# Side-chain swaps in a nanobody designed against a Sphingomonas STAS/SEC14 domain-containing protein

The target was a STAS/SEC14 domain-containing protein from an unclassified Sphingomonas.

Target sequence: MSDTTQKFTVRYDAGSRTLHWRMAGFWNPEDVTAFALAMRAAVEPLGDPTPQMRGLCDSRDFPVQSAEVAQALGHLNRMIQSVRRGPTAIVVGSMMNKLQAERALQSPNLRVFLDMEEARAWLDQHALQ

Starting nanobody, numbered sequentially along the chain: QVQLVESGGGLVQAGGSLRLSCAASGRISSNSIMGWFRQAPGKEREFVAAIWWSSDKTYYADSVKGRFTISRDNAKNTVYLQMNSLKPEDTAVYYCAALDIRYLYDFNPKYLYWGQGTQVTVSS

Modelled complex:
Amino acid sequence: MSDTTQKFTVRYDAGSRTLHWRMAGFWNPEDVTAFALAMRAAVEPLGDPTPQMRGLCDSRDFPVQSAEVAQALGHLNRMIQSVRRGPTAIVVGSMMNKLQAERALQSPNLRVFLDMEEARAWLDQHALQ
Amino acid sequence: QVQLVESGGGLVQAGGSLRLSCAASGRISSNSIMGWFRQAPGKEREFVAAIWWSSDKTYYADSVKGRFTISRDNAKNTVYLQMNSLKPEDTAVYYCAALDIRYLYDFNPKYLYWGQGTQVTVSS
């Protein structure tokens, strides 16, 4: 089953005003492009300007990526943060992944966690405007 | 600027097939990625499949892998979604989208094009 594992999902939940995404496996640059399309497709129909929303990323199955992919994802994150306002929690699978993500995804509204319940609690503490 | 028009939707019984078309008016850049999304009643829009305009690289959501095939015909400026073995849960409005990857990180709405959608209804 060489390619049955989905590399990403993206879903906006209007009830909780939360953008959910999941990332898994090793990516190439084309995967980043497809992911960027999916992220834009989830956010842009919500309006211009977009409403404030929470972000919750499940990347526990997302191993350390190549420098090229990591750089592309960092750039994508900066662009998404420029249009999506609100707290973002990234959940990773290891301390090594946490350190890499913190280096690559520096943003005042973004925090990286090892534990999904801790990430959810942090998001719940932030009121949306 | 590009306009996208979907067609080929309709009513079909479970197990049946439909072929969706997405015709573009205007030139699609060789740097474009084209995709299909769907939105069922009461649900959020979800990714279905994508294809590069200049290569055979494709991506599929897990729920449609093995049943749906995305393809392109550059001469006709058209992307297709062949949907086989349809299930009631495939019922949705299907939207075509296009993005020139040179603007991948420019979240200006004018660079991401959407069609108006075509209804697919799968009856049991």

All structures and outcomes below were predicted by computation, and none was measured in the laboratory.

## 1. Asp56Gly, Asn108Pro and Tyr111Lys

The mutant combining Asp56Gly, Asn108Pro and Tyr111Lys outperformed the starting design in silico and became the reference, the design on which subsequent swaps were made. In CDR3, Tyr111 had only grazed the target's Arg40, whereas the positively charged lysine lay against target Glu44 and formed a salt bridge with target Asp48.

The loop's other contacts shifted too. Binder positions 106 and 108 lost their backbone hydrogen bonds to Arg40, Lys110 gained one, and Pro109 settled against the target's Met79 and Val83. Position 56, in CDR2, had no lasting contact before or after. The new charge pair may have helped, but no swap was tested separately.

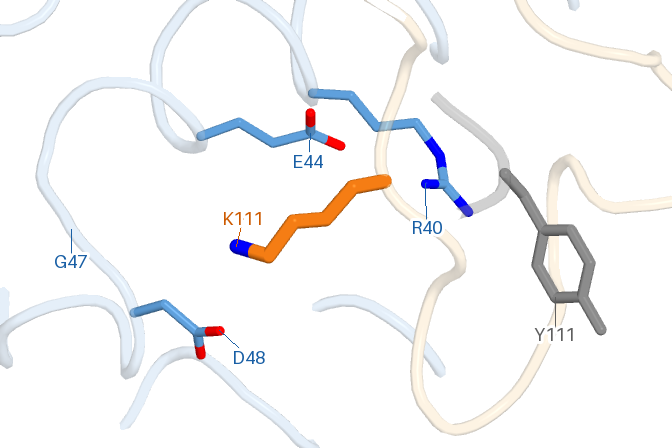
Tyr111Lys near target Arg40, Glu44 and Asp48, with the old binder overlaid on the new pose, the old side chain in gray, the new in orange and target residues in blue. Only one of the repeated predictions is pictured each time, with dashes for its possible hydrogen bonds; a bond that most other predictions lack is treated as absent in the text.

## 2. Tyr105Gly

Tyr105Gly was strongly disfavored by the calculation. This CDR3 tyrosine had rested against His75 and Leu76 on a target helix, and with glycine the nanobody could not be placed reliably. Removing the side chain probably left that surface uncovered and may also have loosened the loop.

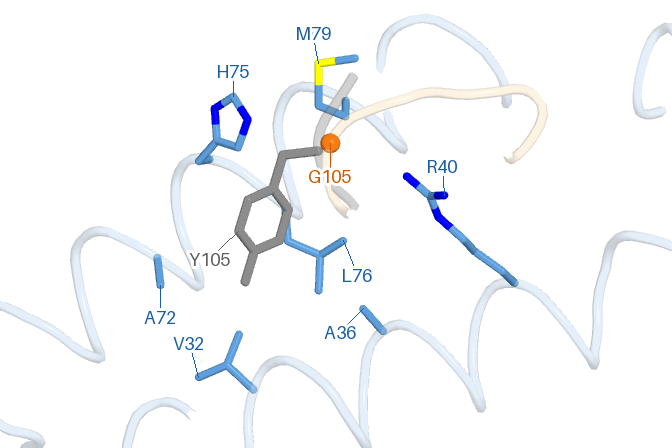
Tyr105Gly beside target His75, Leu76 and Met79.

## 3. Pro109Arg

Pro109Arg came out ahead in the prediction and was carried into the reference. The CDR3 proline had touched the target's Met79 and Val83, yet the arginine found no steady partner, and binder Lys111 lost its salt bridge. Elsewhere, framework Glu44 and Phe47 gained contacts with target Arg11 and Ala34, respectively, while target Leu37 exchanged binder Leu112 for Leu104. Local contacts did not explain the gain, although replacing a rigid proline may have let the loop settle differently.

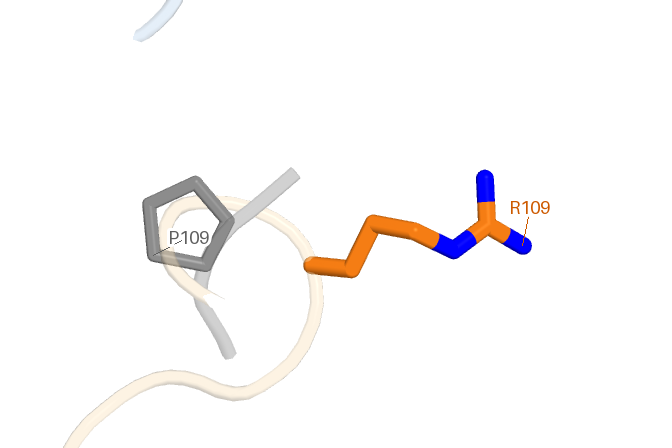
Pro109Arg, with the old binder overlaid on the new pose and no target residue near enough to be drawn.

## 4. Ile33Glu and Tyr105Asn

Together, Ile33Glu and Tyr105Asn were predicted to be very harmful, and no credible pose emerged. Ile33, in CDR1, had lain against the target's Leu37, and Tyr105 against His75, Leu76 and Met79. Both swaps put polar groups against largely nonpolar surfaces, so either could have been responsible.

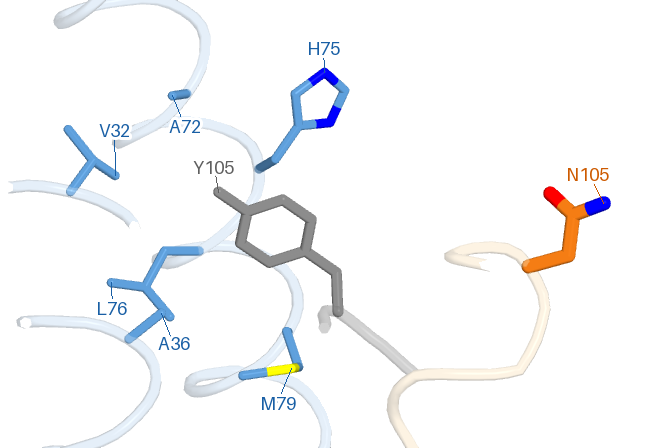
Tyr105Asn overlaid on the earlier pose, near target His75, Leu76 and Met79.

## 5. Leu99Tyr, Asp106Tyr and Leu112Trp

The CDR3 mutant carrying Leu99Tyr, Asp106Tyr and Leu112Trp fell far behind the reference in the prediction. Both leucines had contacted the target's Arg40, with Leu112 also meeting Ala41 and Glu44, while Asp106 had only brushed the target. Large aromatic rings may have crowded this helix face, but the mutant's pose was too uncertain to show a clash.

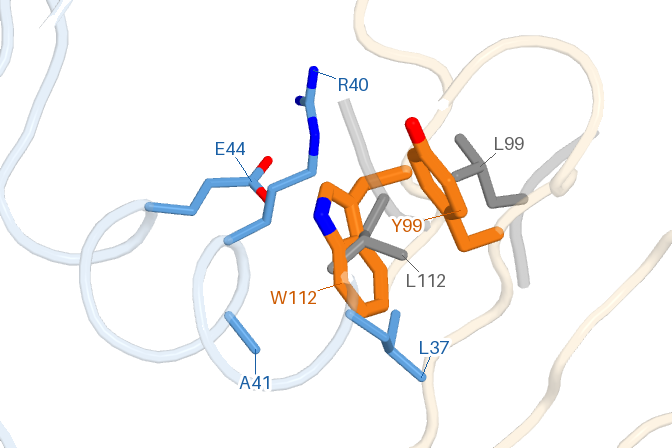
Leu112Trp and Leu99Tyr beside target Leu37, Arg40, Ala41 and Glu44.

## 6. Asp106Glu and Phe107Val

Asp106Glu with Phe107Val underperformed in silico. The CDR3 phenylalanine had spanned two target helices, touching Arg40, Val43 and Glu44 on one and Met79 and Val83 on the other. Valine reached only Val83, and binder Tyr105 also lost contact with Met79. Glu106 gained a backbone hydrogen bond to Arg40 and Lys111 recovered its salt bridge, but these apparently did not compensate for the lost packing.

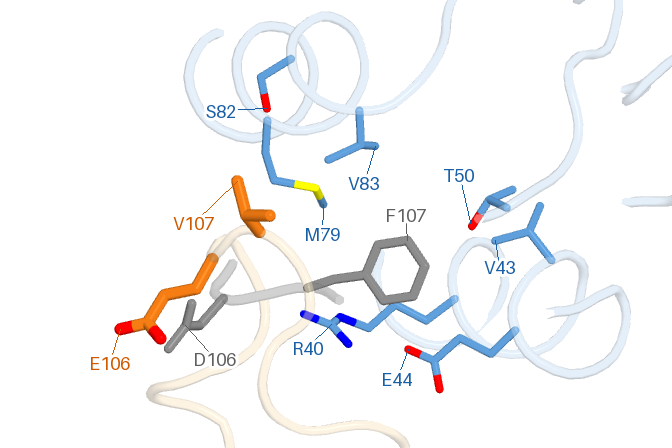
Phe107Val and Asp106Glu near target Arg40, Val43, Glu44, Met79 and Val83.

## 7. Tyr105Gly, Pro108Lys and Lys110Glu

The calculation heavily disfavored the combination of Tyr105Gly, Pro108Lys and Lys110Glu, leaving the pose unresolved. In the reference, Pro108 had touched target Val83 and the Lys110 backbone had hydrogen-bonded to target Arg40. Since Tyr105Gly alone had already caused a large setback, little could be inferred about its companions.

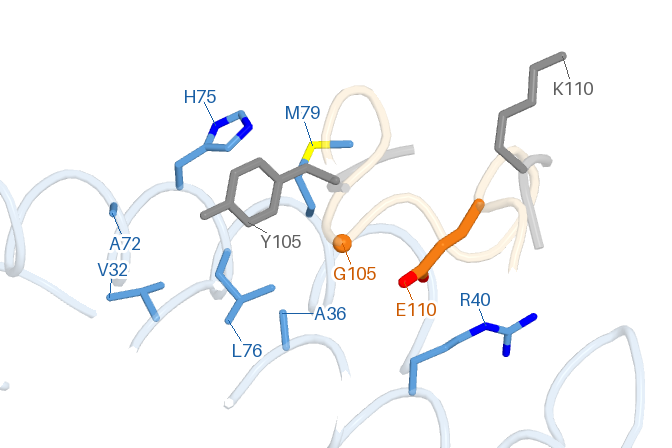
Tyr105Gly and Lys110Glu, with target Arg40, His75, Leu76 and Met79.

## 8. Leu104Asp, Phe107Ala and Leu112Asp

Leu104Asp, Phe107Ala and Leu112Asp jointly underperformed by a wide margin in silico, with no dependable pose. Leu104 had covered the target's Thr33, Ala36 and Leu37, and the other two residues had continued along that helix to Glu44. The mutant stripped much of the hydrophobic surface from CDR3, and Asp112 may also have been repelled by target Glu44.

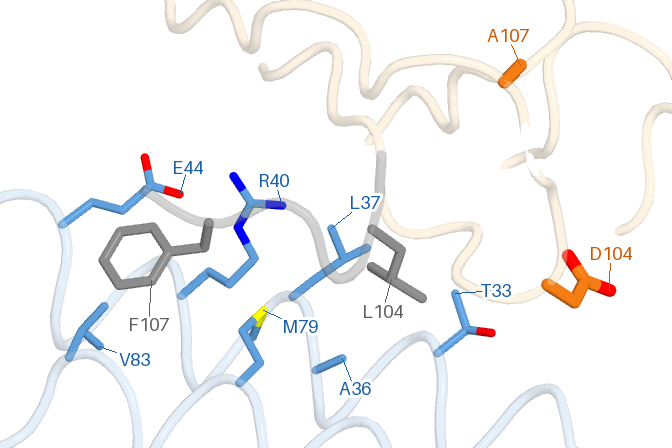
Phe107Ala and Leu104Asp overlaid on the earlier pose, near target Thr33, Ala36, Leu37, Arg40, Met79 and Val83.

## 9. Tyr59Arg and Leu112Ile

Tyr59Arg with Leu112Ile was favored by the calculation, and this mutant became the reference. In CDR2, the neutral tyrosine had lain against the target's Glu30, Asp31 and Ala34, hydrogen-bonding to Asp31. Arginine formed salt bridges with both acidic residues and a hydrogen bond to target Asn28, while keeping the Ala34 contact.

Ile112 retained the leucine's contacts and added target Leu37, which binder Leu104 gave up. Framework Phe47 also met target Phe8, and Lys111 again paired with target Asp48. Charge complementarity at position 59 was a plausible cause of the gain, though the swaps were not separated.

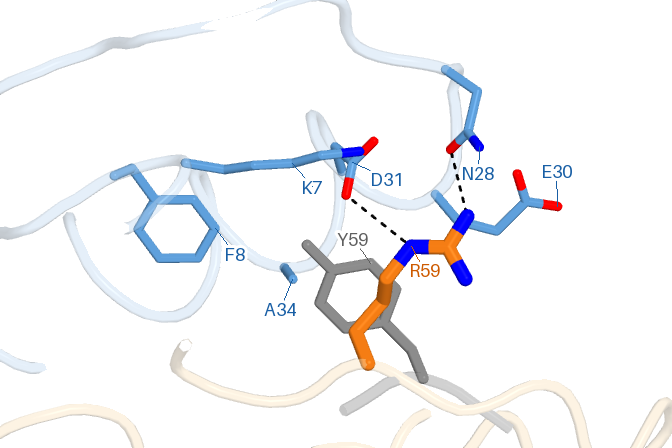
Tyr59Arg beside target Asn28, Glu30, Asp31 and Ala34.

## 10. Tyr105Leu

Tyr105Leu was predicted to be harmless but offered no advantage, so the reference kept tyrosine. Leucine touched the same target residues, His75, Leu76 and Met79. Set beside the glycine result, this suggested that the site needed hydrophobic bulk, with the aromatic ring and hydroxyl being dispensable.

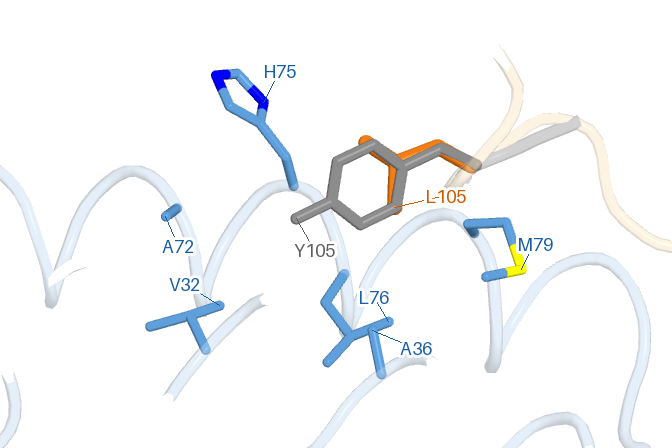
Tyr105Leu beside target His75, Leu76 and Met79.

## 11. Leu104His, Tyr105Lys and Pro108Gly

With Leu104His, Tyr105Lys and Pro108Gly, the design came out far behind in the prediction and had no trustworthy pose. The original residues had covered target Thr33 and Ala36, the patch around Leu76, and Val83, respectively. Greater polarity at the first two sites and a more flexible backbone at the third could each have contributed.

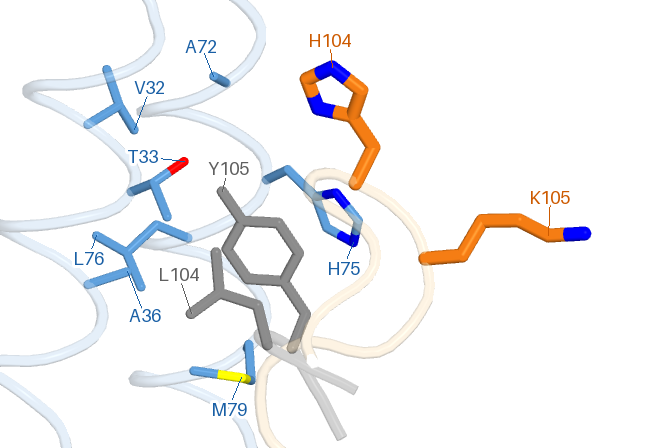
Leu104His and Tyr105Lys overlaid on the earlier pose, near target Thr33, Ala36, His75, Leu76 and Met79.

## 12. Arg59Leu, Leu104Tyr and Tyr105Glu

The swaps Arg59Leu, Leu104Tyr and Tyr105Glu were collectively predicted to be very harmful, and the binding pose became uncertain. Leucine could not replace the arginine's salt bridges to target Glu30 and Asp31. Tyrosine added bulk beside target Thr33 and Ala36, and glutamate brought a charge to the patch around target Leu76. Their individual costs could not be distinguished.

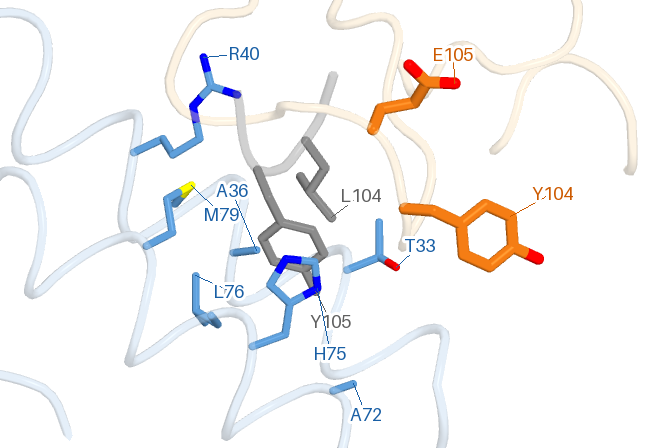
Leu104Tyr and Tyr105Glu overlaid on the earlier pose, near target Thr33, Ala36, His75, Leu76 and Met79.

## 13. Arg59Tyr and Tyr105Gly

Arg59Tyr paired with Tyr105Gly underperformed severely in silico. The restored Tyr59 hydrogen-bonded to target Asp31 and touched Phe8 and Ala34, but the salt bridges were gone. Gly105 lost the target's His75 and Leu76 and scarcely reached Met79, from which binder Phe107 also withdrew. Framework Asp62 gained contacts with target Thr4 and Thr5, evidently too little to compensate. As tyrosine at 59 had served in earlier references, the glycine was the likelier main cause.

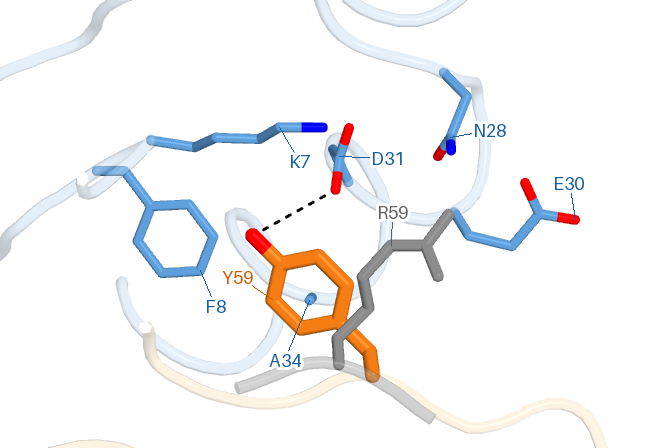
Arg59Tyr beside target Phe8, Asn28, Glu30, Asp31 and Ala34.

## 14. Ile101Leu and Lys110Arg

Ile101Leu and Lys110Arg together came out level with the reference in the prediction and were not retained. In CDR3, Leu101 touched target Thr33 as isoleucine had, and Arg110 preserved the backbone hydrogen bond to target Arg40. Binder Lys111 added a contact with target Glu44. Both swaps conserved side-chain character, which probably explained the tolerance.

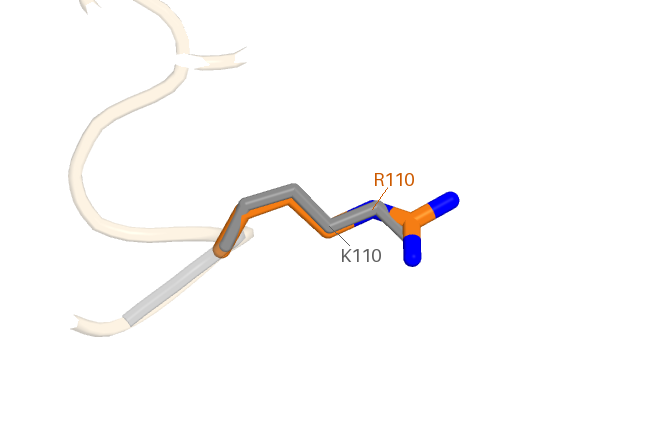
Lys110Arg, with no target residue near enough to be drawn.

## 15. Ile33Thr

On its own, Ile33Thr was strongly disfavored by the calculation. Threonine still touched the target's Leu37, binder Leu104 regained contact with that residue, and binder Ile112 lost target Ala41. These modest shifts did not account for so large a decline. The smaller, more polar side chain may have covered Leu37 less well or given the neighboring loops less support.

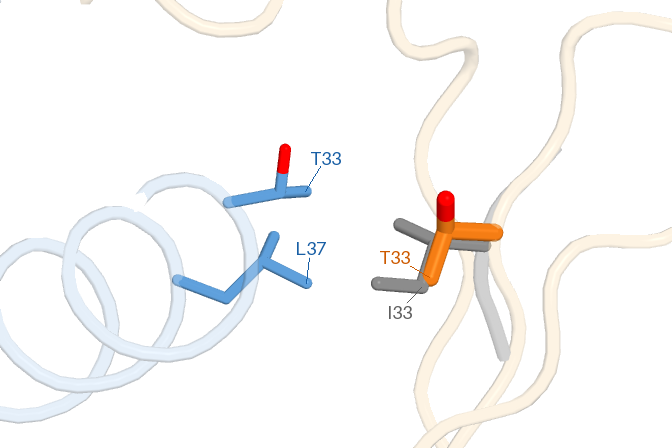
Ile33Thr beside target Thr33 and Leu37.

## The resulting design and the target's preferences

The best design was the ninth mutant, which had accumulated Asp56Gly, Tyr59Arg, Asn108Pro, Pro109Arg, Tyr111Lys and Leu112Ile. It far outperformed the starting nanobody in silico, and its interface was predicted with confidence.

Final sequence: QVQLVESGGGLVQAGGSLRLSCAASGRISSNSIMGWFRQAPGKEREFVAAIWWSSGKTRYADSVKGRFTISRDNAKNTVYLQMNSLKPEDTAVYYCAALDIRYLYDFPRKKIYWGQGTQVTVSS

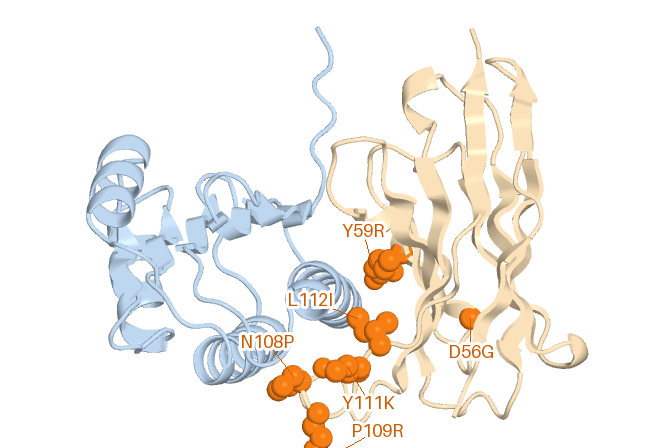
The final complex, with the target in pale blue, the binder in pale orange and side chains that differ from the start as orange spheres.

The predictions favored hydrophobic coverage of two target helices. The clearest evidence came from binder position 105, where tyrosine or leucine suited His75, Leu76 and Met79, and position 33, where isoleucine was preferred to threonine against Leu37. Combined swaps also pointed to a large hydrophobic residue such as phenylalanine at 107, bridging the helices, and to aliphatic residues at 99, 104 and 112. Framework Phe37 and Trp114 added packing around target Ala41 but were never varied.

Around this core, the favored design hydrogen-bonded to target Arg40 through the CDR3 backbone and met acidic residues with positive charges. Binder Lys57 paired with Glu30, Arg59 with Glu30 and Asp31, and Lys111 with Asp48, although that last pair did not consistently track the outcomes. Arginine was preferred to proline at 109 despite having no steady contact.

The calculation argued most directly against glycine at 105 and threonine at 33. Less conclusively, because the swaps came in groups, it argued against shrinking Phe107, placing polar or charged side chains on the hydrophobic patches, and crowding positions 99 and 112 with aromatic rings.